A nanobody against plastocyanin, one mutant at a time

The surface of plastocyanin covered by this nanobody combined an aromatic patch, formed by loops, with acidic side chains on the neighbouring loops and strands. All structures and outcomes described here came from computed predictions of the interface, not from measurements of binding.

The target sequence: MDETLSKDHEVLIEDFEFKPATLQISVGDTVTWINMDSAAHTATSSDEGFDSGSLSKGESFSFTFEEEGIFGYICTFHPYMEGEITVEA

The starting nanobody: QVQLQESGGGLVQPGGSLRLSCTASESILKFNNMGWYRQISGKERELVARIDVITDDADYSDSVKGRFTITRDNTKNTVYLQMNSLKRGDTAVYYCNARTTELLRRTDIWGQGTQVTVSS

Backbone model:
């Protein structure tokens, strides 16, 4: 099924936080995480299969969400850093 | 209730150095990270430096990188900001912050601030 209109969203990783920490998107949308901190970070969801790996300052990771749901994730270096993507049809 | 006490502010000449201290009334290991912010007169409070209390990972604003160093001493429940090569633009009230985040809820504790003035 080809979706011809999708949107790109950004999450900044800054000040040891995901900004925004919660984000609502539509199925087919892409989220790009960009690390603004000097410390390395990840965006990692253990249950749903996305993992940026280590992002150095200025590096980014993109993931396209193809299913409805609520997807929690963390930075594995700083597990108190939590984020959540809500994907709606 | 944890309290944060800053000290070490004062008047210094351009090019000089100061070390700020922030002492918590309890163990700093209760927090996820601690940091220093500053408020330059007429501007919003801005991040200067932040340190993870477990990993020692630190982050600095671009305006202070290479000149300021944040460190911690867990045995003294204290976080330090070593400020070298001070410029007139570093004049501000410096605030200590301690942060905990649980289940997407962020809690911040702030100190009262200490004045740093860079002037000849």
């Amino acid at each position: 099924m080809d979706e011809t209109l999708s949107k790109d969203h950004e999450v900044l990783i800054e000040d040891f936080e995901f900004k925004p920490a919660t984000l609502q998107i539509s199925v087919g949308d892409t989220v790009t995480w960009i690390n603004m901190d000097s410390a390395a970070h990840t965006a990692t969801s253990s249950d749903e299969g996305f993992d940026s790996g280590s992002l150095s300052k200025g590096e980014s990771f993109s993931f396209t969400f193809e299913e409805e749901g609520i997807f929690g994730y963390i930075c594995t270096f700083h597990p108190y850093m939590e984020g959540e993507i809500t994907v709606e049809a | 209730q944890v309290q944060l006490q800053e000290s070490g502010g004062g008047l210094v000449q351009p090019g000089g150095s100061l070390r700020l201290s922030c002492t918590a009334s309890e163990s700093i290991l209760k927090f996820n990270n601690m940091g220093w912010y500053r408020q330059i007169s007429g501007k919003e409070r801005e991040l200067v430096a932040r340190i993870d209390v477990i990993t020692d990972d630190a982050d600095y604003s671009d305006s202070v990188k290479g000149r300021f160093t944040i460190t911690r001493d867990n045995t003294k429940n204290t976080v330090y900001l070593q400020m070298n090569s001070l410029k007139r633009g570093d004049t501000a009230v410096y605030y200590c912050n301690a942060r905990t985040t649980e289940l997407l809820r962020r809690t911040d504790i702030w100190g009262q601030g200490t004045q740093v003035t860079v002037s000849s």

Residues are numbered sequentially along each chain, not by an antibody scheme. The target's aromatic patch included Phe16, His78 and Tyr80 and faced the binder's CDR1 and CDR2 loops. CDR2 also reached target Asp15, Asp37 and Ser38, while CDR3 met target Asp15, Glu17 and the strand around Glu82. Each mutant was made from the best design so far and compared with it.

The first mutant, L103D, replaced a CDR3 leucine that only grazed target Glu82. Predicted binding was greatly reduced, and the complex could not be modelled with confidence. Repulsion between the new carboxylate and that glutamate may have contributed in this setting, but there were no reliable contacts to show it.

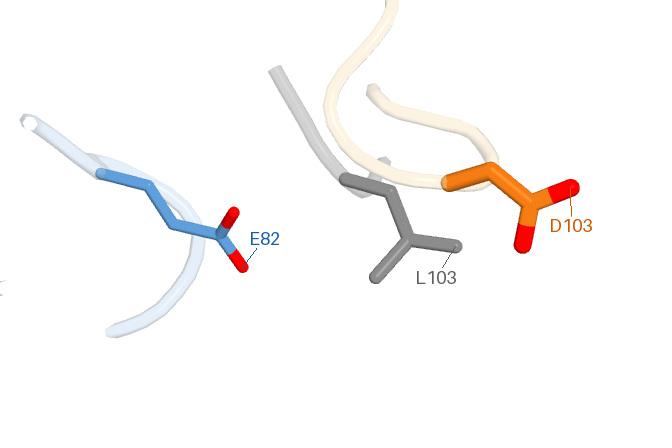
L103D is laid onto the earlier design's pose beside target Glu82, with the old side chain gray, the new one orange and the target blue. These views use one predicted model apiece and draw its polar contacts as dashes; the text counts only contacts that most of the models share.

L103H put histidine in place of the same leucine at the edge of target Glu82. Predicted binding was essentially unchanged, and the leucine stayed. His103 made a backbone hydrogen bond to that glutamate, while binder Asp57 and Leu104 picked up contacts with target Ala39 and Glu84, respectively. These additions brought no evident benefit.

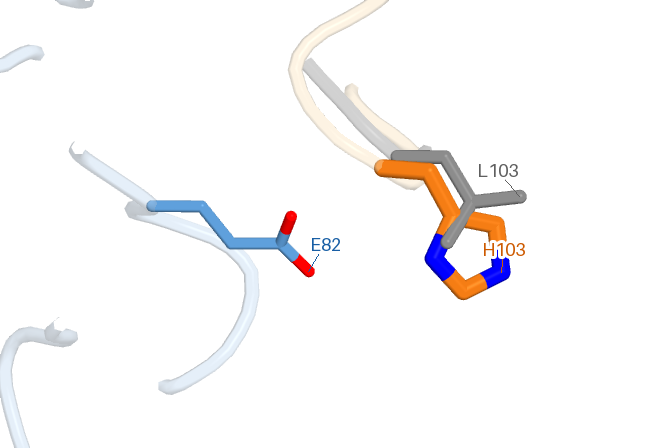
L103H is shown next to target Glu82.

L104V shortened the adjacent leucine, which lay against target Glu82 and Gly83 and made a backbone hydrogen bond to the former. This was expected to reduce affinity sharply. No reliable pose emerged. Valine is shorter and branches closer to the backbone, so it may have been unable to reach across the strand.

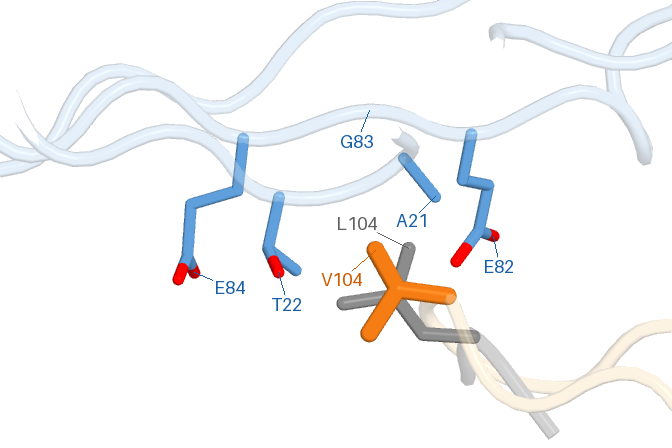
L104V is shown with target Ala21, Thr22, Glu82, Gly83 and Glu84.

In CDR2, R50W replaced an arginine that formed a salt bridge with target Asp15 and rested against target Phe16. Predicted binding was much reduced, leaving the binder's placement uncertain. Tryptophan can pack against an aromatic ring, but it is bulky and offers no charge to pair with an aspartate, either of which could have mattered.

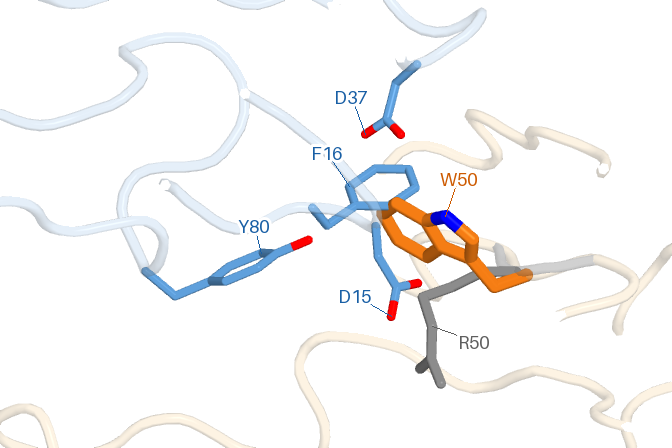
R50W is laid onto the earlier design's pose among target Asp15, Phe16, Asp37 and Tyr80.

N32I+D57E+R99G+L104P altered all three CDRs. Binder Asn32 had packed against target Tyr80, and binder Asp57 had touched target Phe16 and hydrogen-bonded to His78. Binder Arg99 had formed salt bridges with target Asp15 and Glu17, while binder Leu104 covered the Glu82 strand. The combination was expected to reduce affinity greatly. With no dependable model of the complex, the loss could not be assigned to any one substitution.

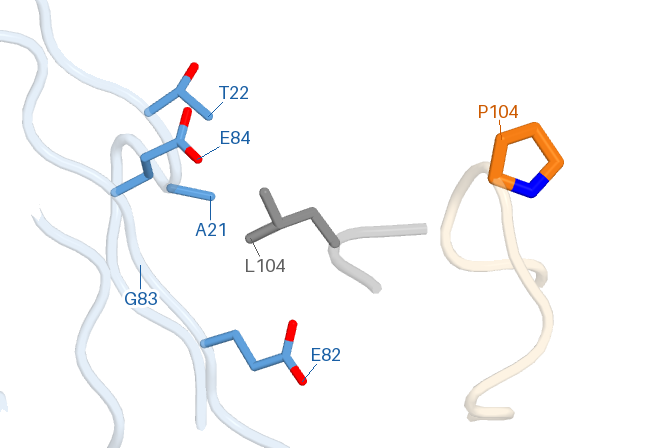
L104P is laid onto the earlier design's pose near target Ala21, Thr22 and Glu82 to Glu84.

N32M changed only the CDR1 asparagine lying against target Tyr80. Predicted binding was strongly reduced, and no convincing pose was found. Methionine often suits an aromatic neighbour, so the result suggested that this site had little room for a longer chain or needed a polar one.

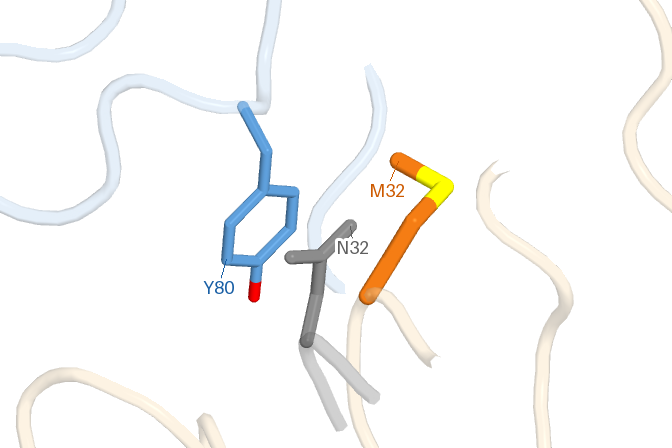
N32M is shown beside target Tyr80.

N33T replaced the next asparagine, which hydrogen-bonded to target Tyr80. The substitution was expected to enhance affinity and was carried forward. Thr33 packed against both Phe16 and Tyr80 of the target. Its compact, methyl-bearing side chain probably suited these rings better than the amide had, even at the cost of the hydrogen bond.

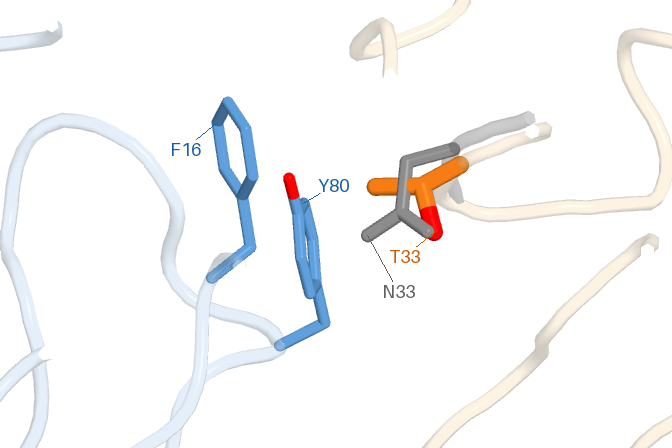
N33T is shown with target Phe16 and Tyr80.

On that background, N32D put a charge on the binder residue resting against target Tyr80. Predicted binding was reduced. Asp32 still touched the ring, so the contacts did not explain the difference. Since the two side chains have nearly the same shape, the cost may have come from bringing a carboxylate up to an aromatic patch on an acidic target.

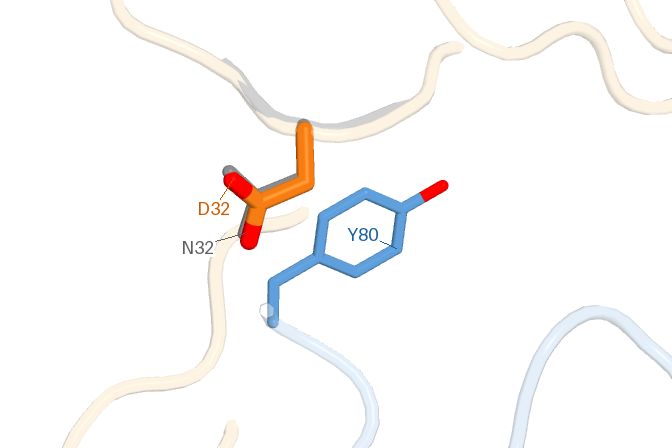
N32D is shown beside target Tyr80.

D59G removed a CDR2 side chain that hydrogen-bonded to target Ser38 but also pressed against the similarly charged target Asp37. Predicted binding was improved, and this mutant became the best design so far. Gly59 made only glancing contact with target Phe16, Ser38 and Ala39. Relief of the repulsion apparently outweighed the lost hydrogen bonds.

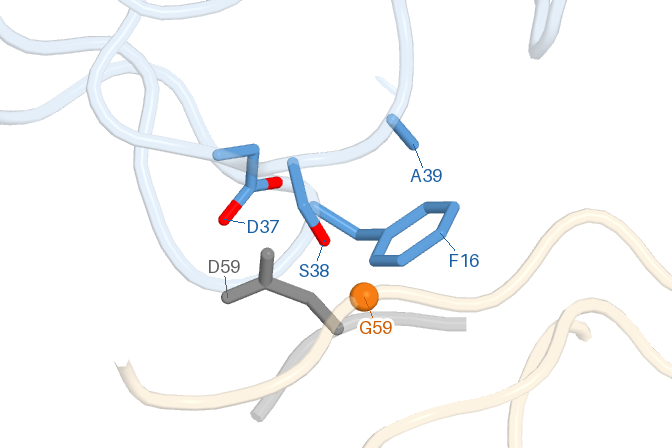
D59G is shown with target Phe16, Asp37, Ser38 and Ala39.

L104F enlarged the leucine that now lay along target Glu82, Gly83 and Glu84. Predicted binding was about unchanged, and the substitution was not kept. The ring extended to target Ala21 and Thr22 as well, but the backbone hydrogen bond to target Glu82 disappeared, perhaps cancelling the gain from broader packing.

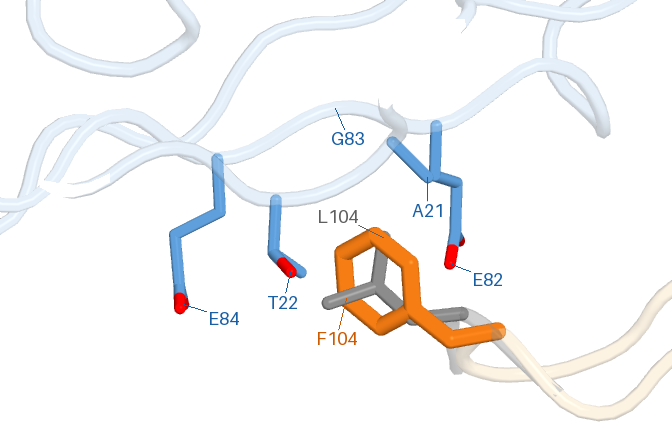
L104F is shown with target Ala21, Thr22 and Glu82 to Glu84.

N32R+D57G+G59K+R99L changed the binder's Asn32 beside target Tyr80, its Asp57 beside target Phe16 and His78, its lightly engaged Gly59, and its Arg99, paired with target Asp15 and Glu17. A large reduction in affinity was expected, and the binder could not be placed reliably. Extra positive charge was therefore not enough against this acidic surface. Loss of the arginine's salt bridges was a plausible cause, though not isolated here.

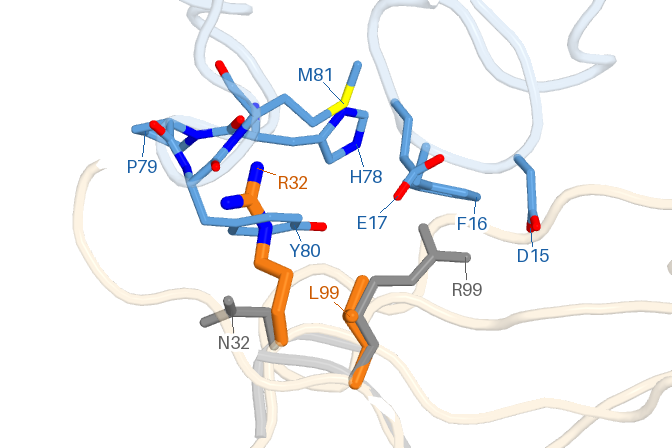
R99L and N32R are laid onto the earlier design's pose near target Asp15 to Glu17 and His78 to Met81.

D56G+G59N+L103D+L104F combined changes in CDR2 and CDR3. Binder Asp56 had no persistent partner, and Gly59 only brushed the target. Binder Leu103 and Leu104 both made backbone hydrogen bonds to target Glu82 at this stage, with Leu104 also lying along that strand. Together the substitutions were expected to enhance affinity, and all four were carried forward.

Binder Asn59 packed against target Phe16 and Asp37 and hydrogen-bonded to Asp37 and Ser38, plausibly recovering the original aspartate's interactions without its charge. Binder Phe104 covered the strand plus target Ala21 and Thr22, while Gly56 remained disengaged. Binder Asp103 sat near the like charge of target Glu82, and the contacts did not explain why it was tolerated here after faring so poorly alone. No single substitution could be credited.

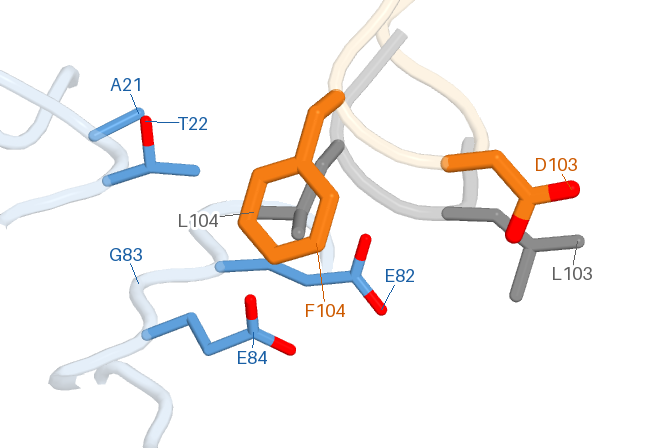
L104F and L103D are shown with target Ala21, Thr22 and Glu82 to Glu84.

T33N+N59D+D103L+F104L restored four starting residues. It removed the threonine on target Phe16 and Tyr80, the asparagine bonded to target Asp37 and Ser38, and the aspartate and phenylalanine by the target's Glu82 strand. Predicted binding was greatly reduced. Binder Asn33 scarcely reached the rings, Asp59 again faced target Asp37, Leu103 skimmed target Glu82, and Leu104 fell short of target Ala21 and Thr22. The loss agreed with the earlier single substitutions at 33 and 59, and suggested that D56G, the only change left, could not sustain the gains alone.

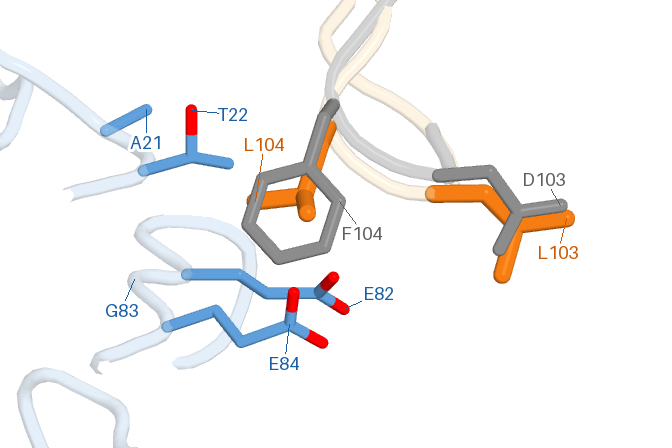
F104L and D103L are shown with target Ala21, Thr22 and Glu82 to Glu84.

A58D replaced a CDR2 alanine in faint contact with target Phe16, Ser38 and Ala39. This left predicted binding effectively unchanged, and alanine was retained. Asp58 formed a hydrogen bond with target Ala39, but it ran between backbones, so the new side chain probably contributed little.

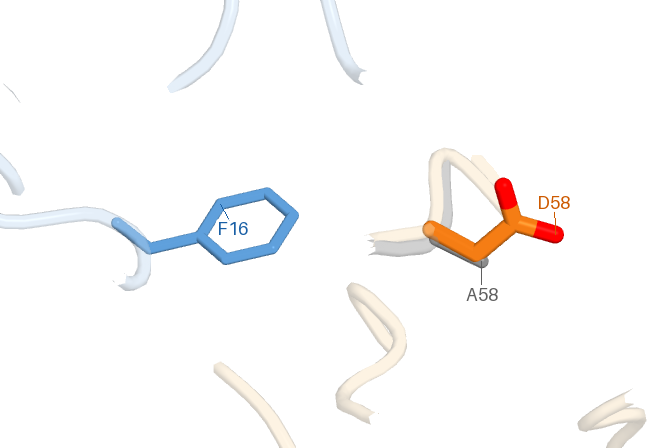
A58D is shown near target Phe16.

R50T+D52H+T55H+F104D changed the arginine paired with target Asp15, an aspartate that touched target His78 and hydrogen-bonded to Tyr80, a threonine grazing target Phe77 and His78, and the phenylalanine over the strand. It was expected to reduce affinity severely. The binder shifted, with its Thr50 and Asp104 making no lasting contact. Both new histidines met target Tyr80, but binder Asn32 and Thr33 lost their packing on that ring, and binder Asp57 moved its hydrogen bond there from target His78. The new contacts apparently could not replace those lost.

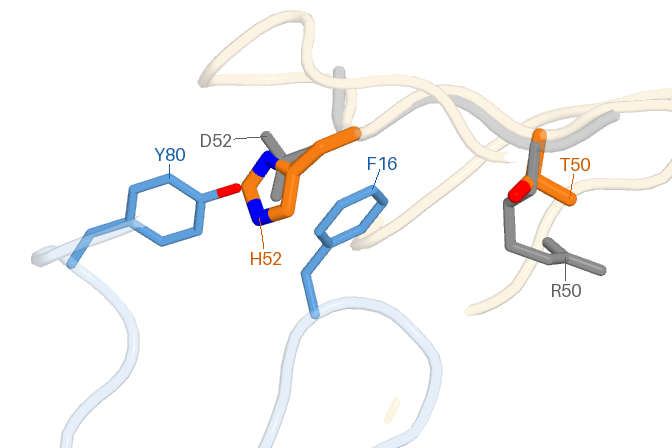
D52H and R50T are shown with target Phe16 and Tyr80, with the old binder laid onto the new pose.

R99N changed only the CDR3 arginine that formed salt bridges with target Asp15 and Glu17 and hydrogen-bonded to the Asp15 backbone. Predicted binding was sharply reduced. Asn99 had no stable contact with the target, and although binder Arg106 gained a salt bridge and a hydrogen bond to target Asp15, it did not compensate. Position 99 seemed to need arginine's reach and charged guanidinium group.

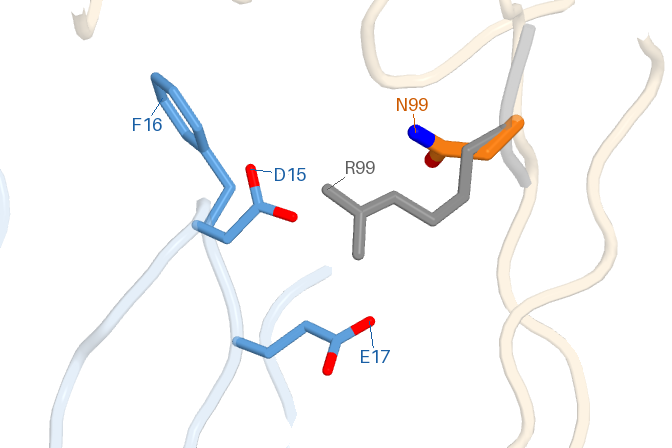
R99N is shown with target Asp15, Phe16 and Glu17.

D57Y+A58T+R99K+T101N replaced that same arginine, along with the aspartate bonded to target His78, the alanine near target Ala39, and a CDR3 threonine just touching target Tyr80. Affinity was expected to be greatly reduced, and no trustworthy pose resulted. Lysine kept the charge without arginine's hydrogen-bonding geometry, but the bulky tyrosine or the other substitutions could equally have been responsible.

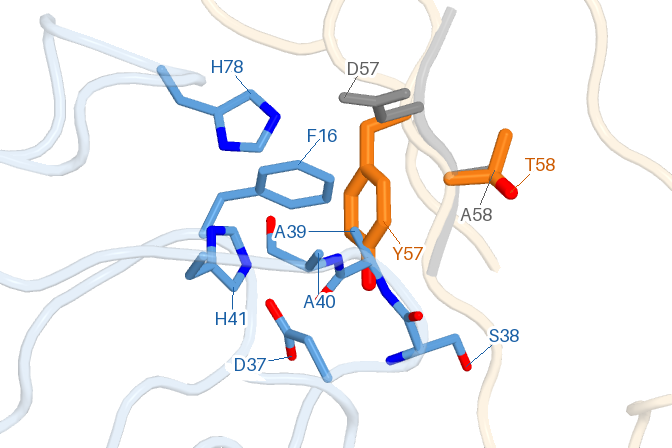
D57Y and A58T are laid onto the earlier design's pose near target Phe16, Asp37 to His41 and His78.

The best design overall was N33T+D56G+G59N+L103D+L104F along the path taken, with position 59 passing from aspartate through glycine to asparagine. Its interface was modelled confidently, and its predicted binding was greatly improved over the start.

Its sequence: QVQLQESGGGLVQPGGSLRLSCTASESILKFNTMGWYRQISGKERELVARIDVITGDANYSDSVKGRFTITRDNTKNTVYLQMNSLKRGDTAVYYCNARTTEDFRRTDIWGQGTQVTVSS

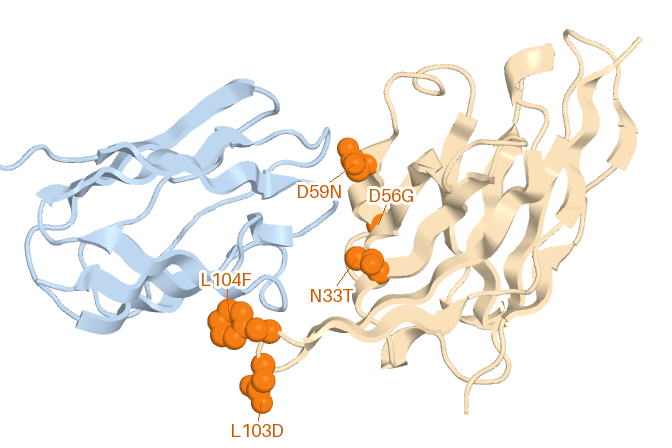
The whole final complex is shown with the target pale blue, the binder pale orange and the side chains that differ from the start as orange spheres.

The predictions favored a binder that met target Asp15 and Glu17 with arginines at 50 and 99, supported by its Tyr37 and Arg106, which were never varied. Over the aromatic patch they favored small neutral residues, asparagine at 32 and threonine at 33, with binder Asp52 and Asp57 supplying hydrogen bonds to target Tyr80 and His78. Position 59 did best uncharged beside target Asp37, and position 104 called for a large hydrophobic side chain, leucine or phenylalanine, across the Glu82 strand. The predictions argued against replacing Arg50 or Arg99, shortening residue 104, lengthening residue 32, or placing a carboxylate at 32 or 59. An aspartate at 103 was tolerated only in the company of other substitutions.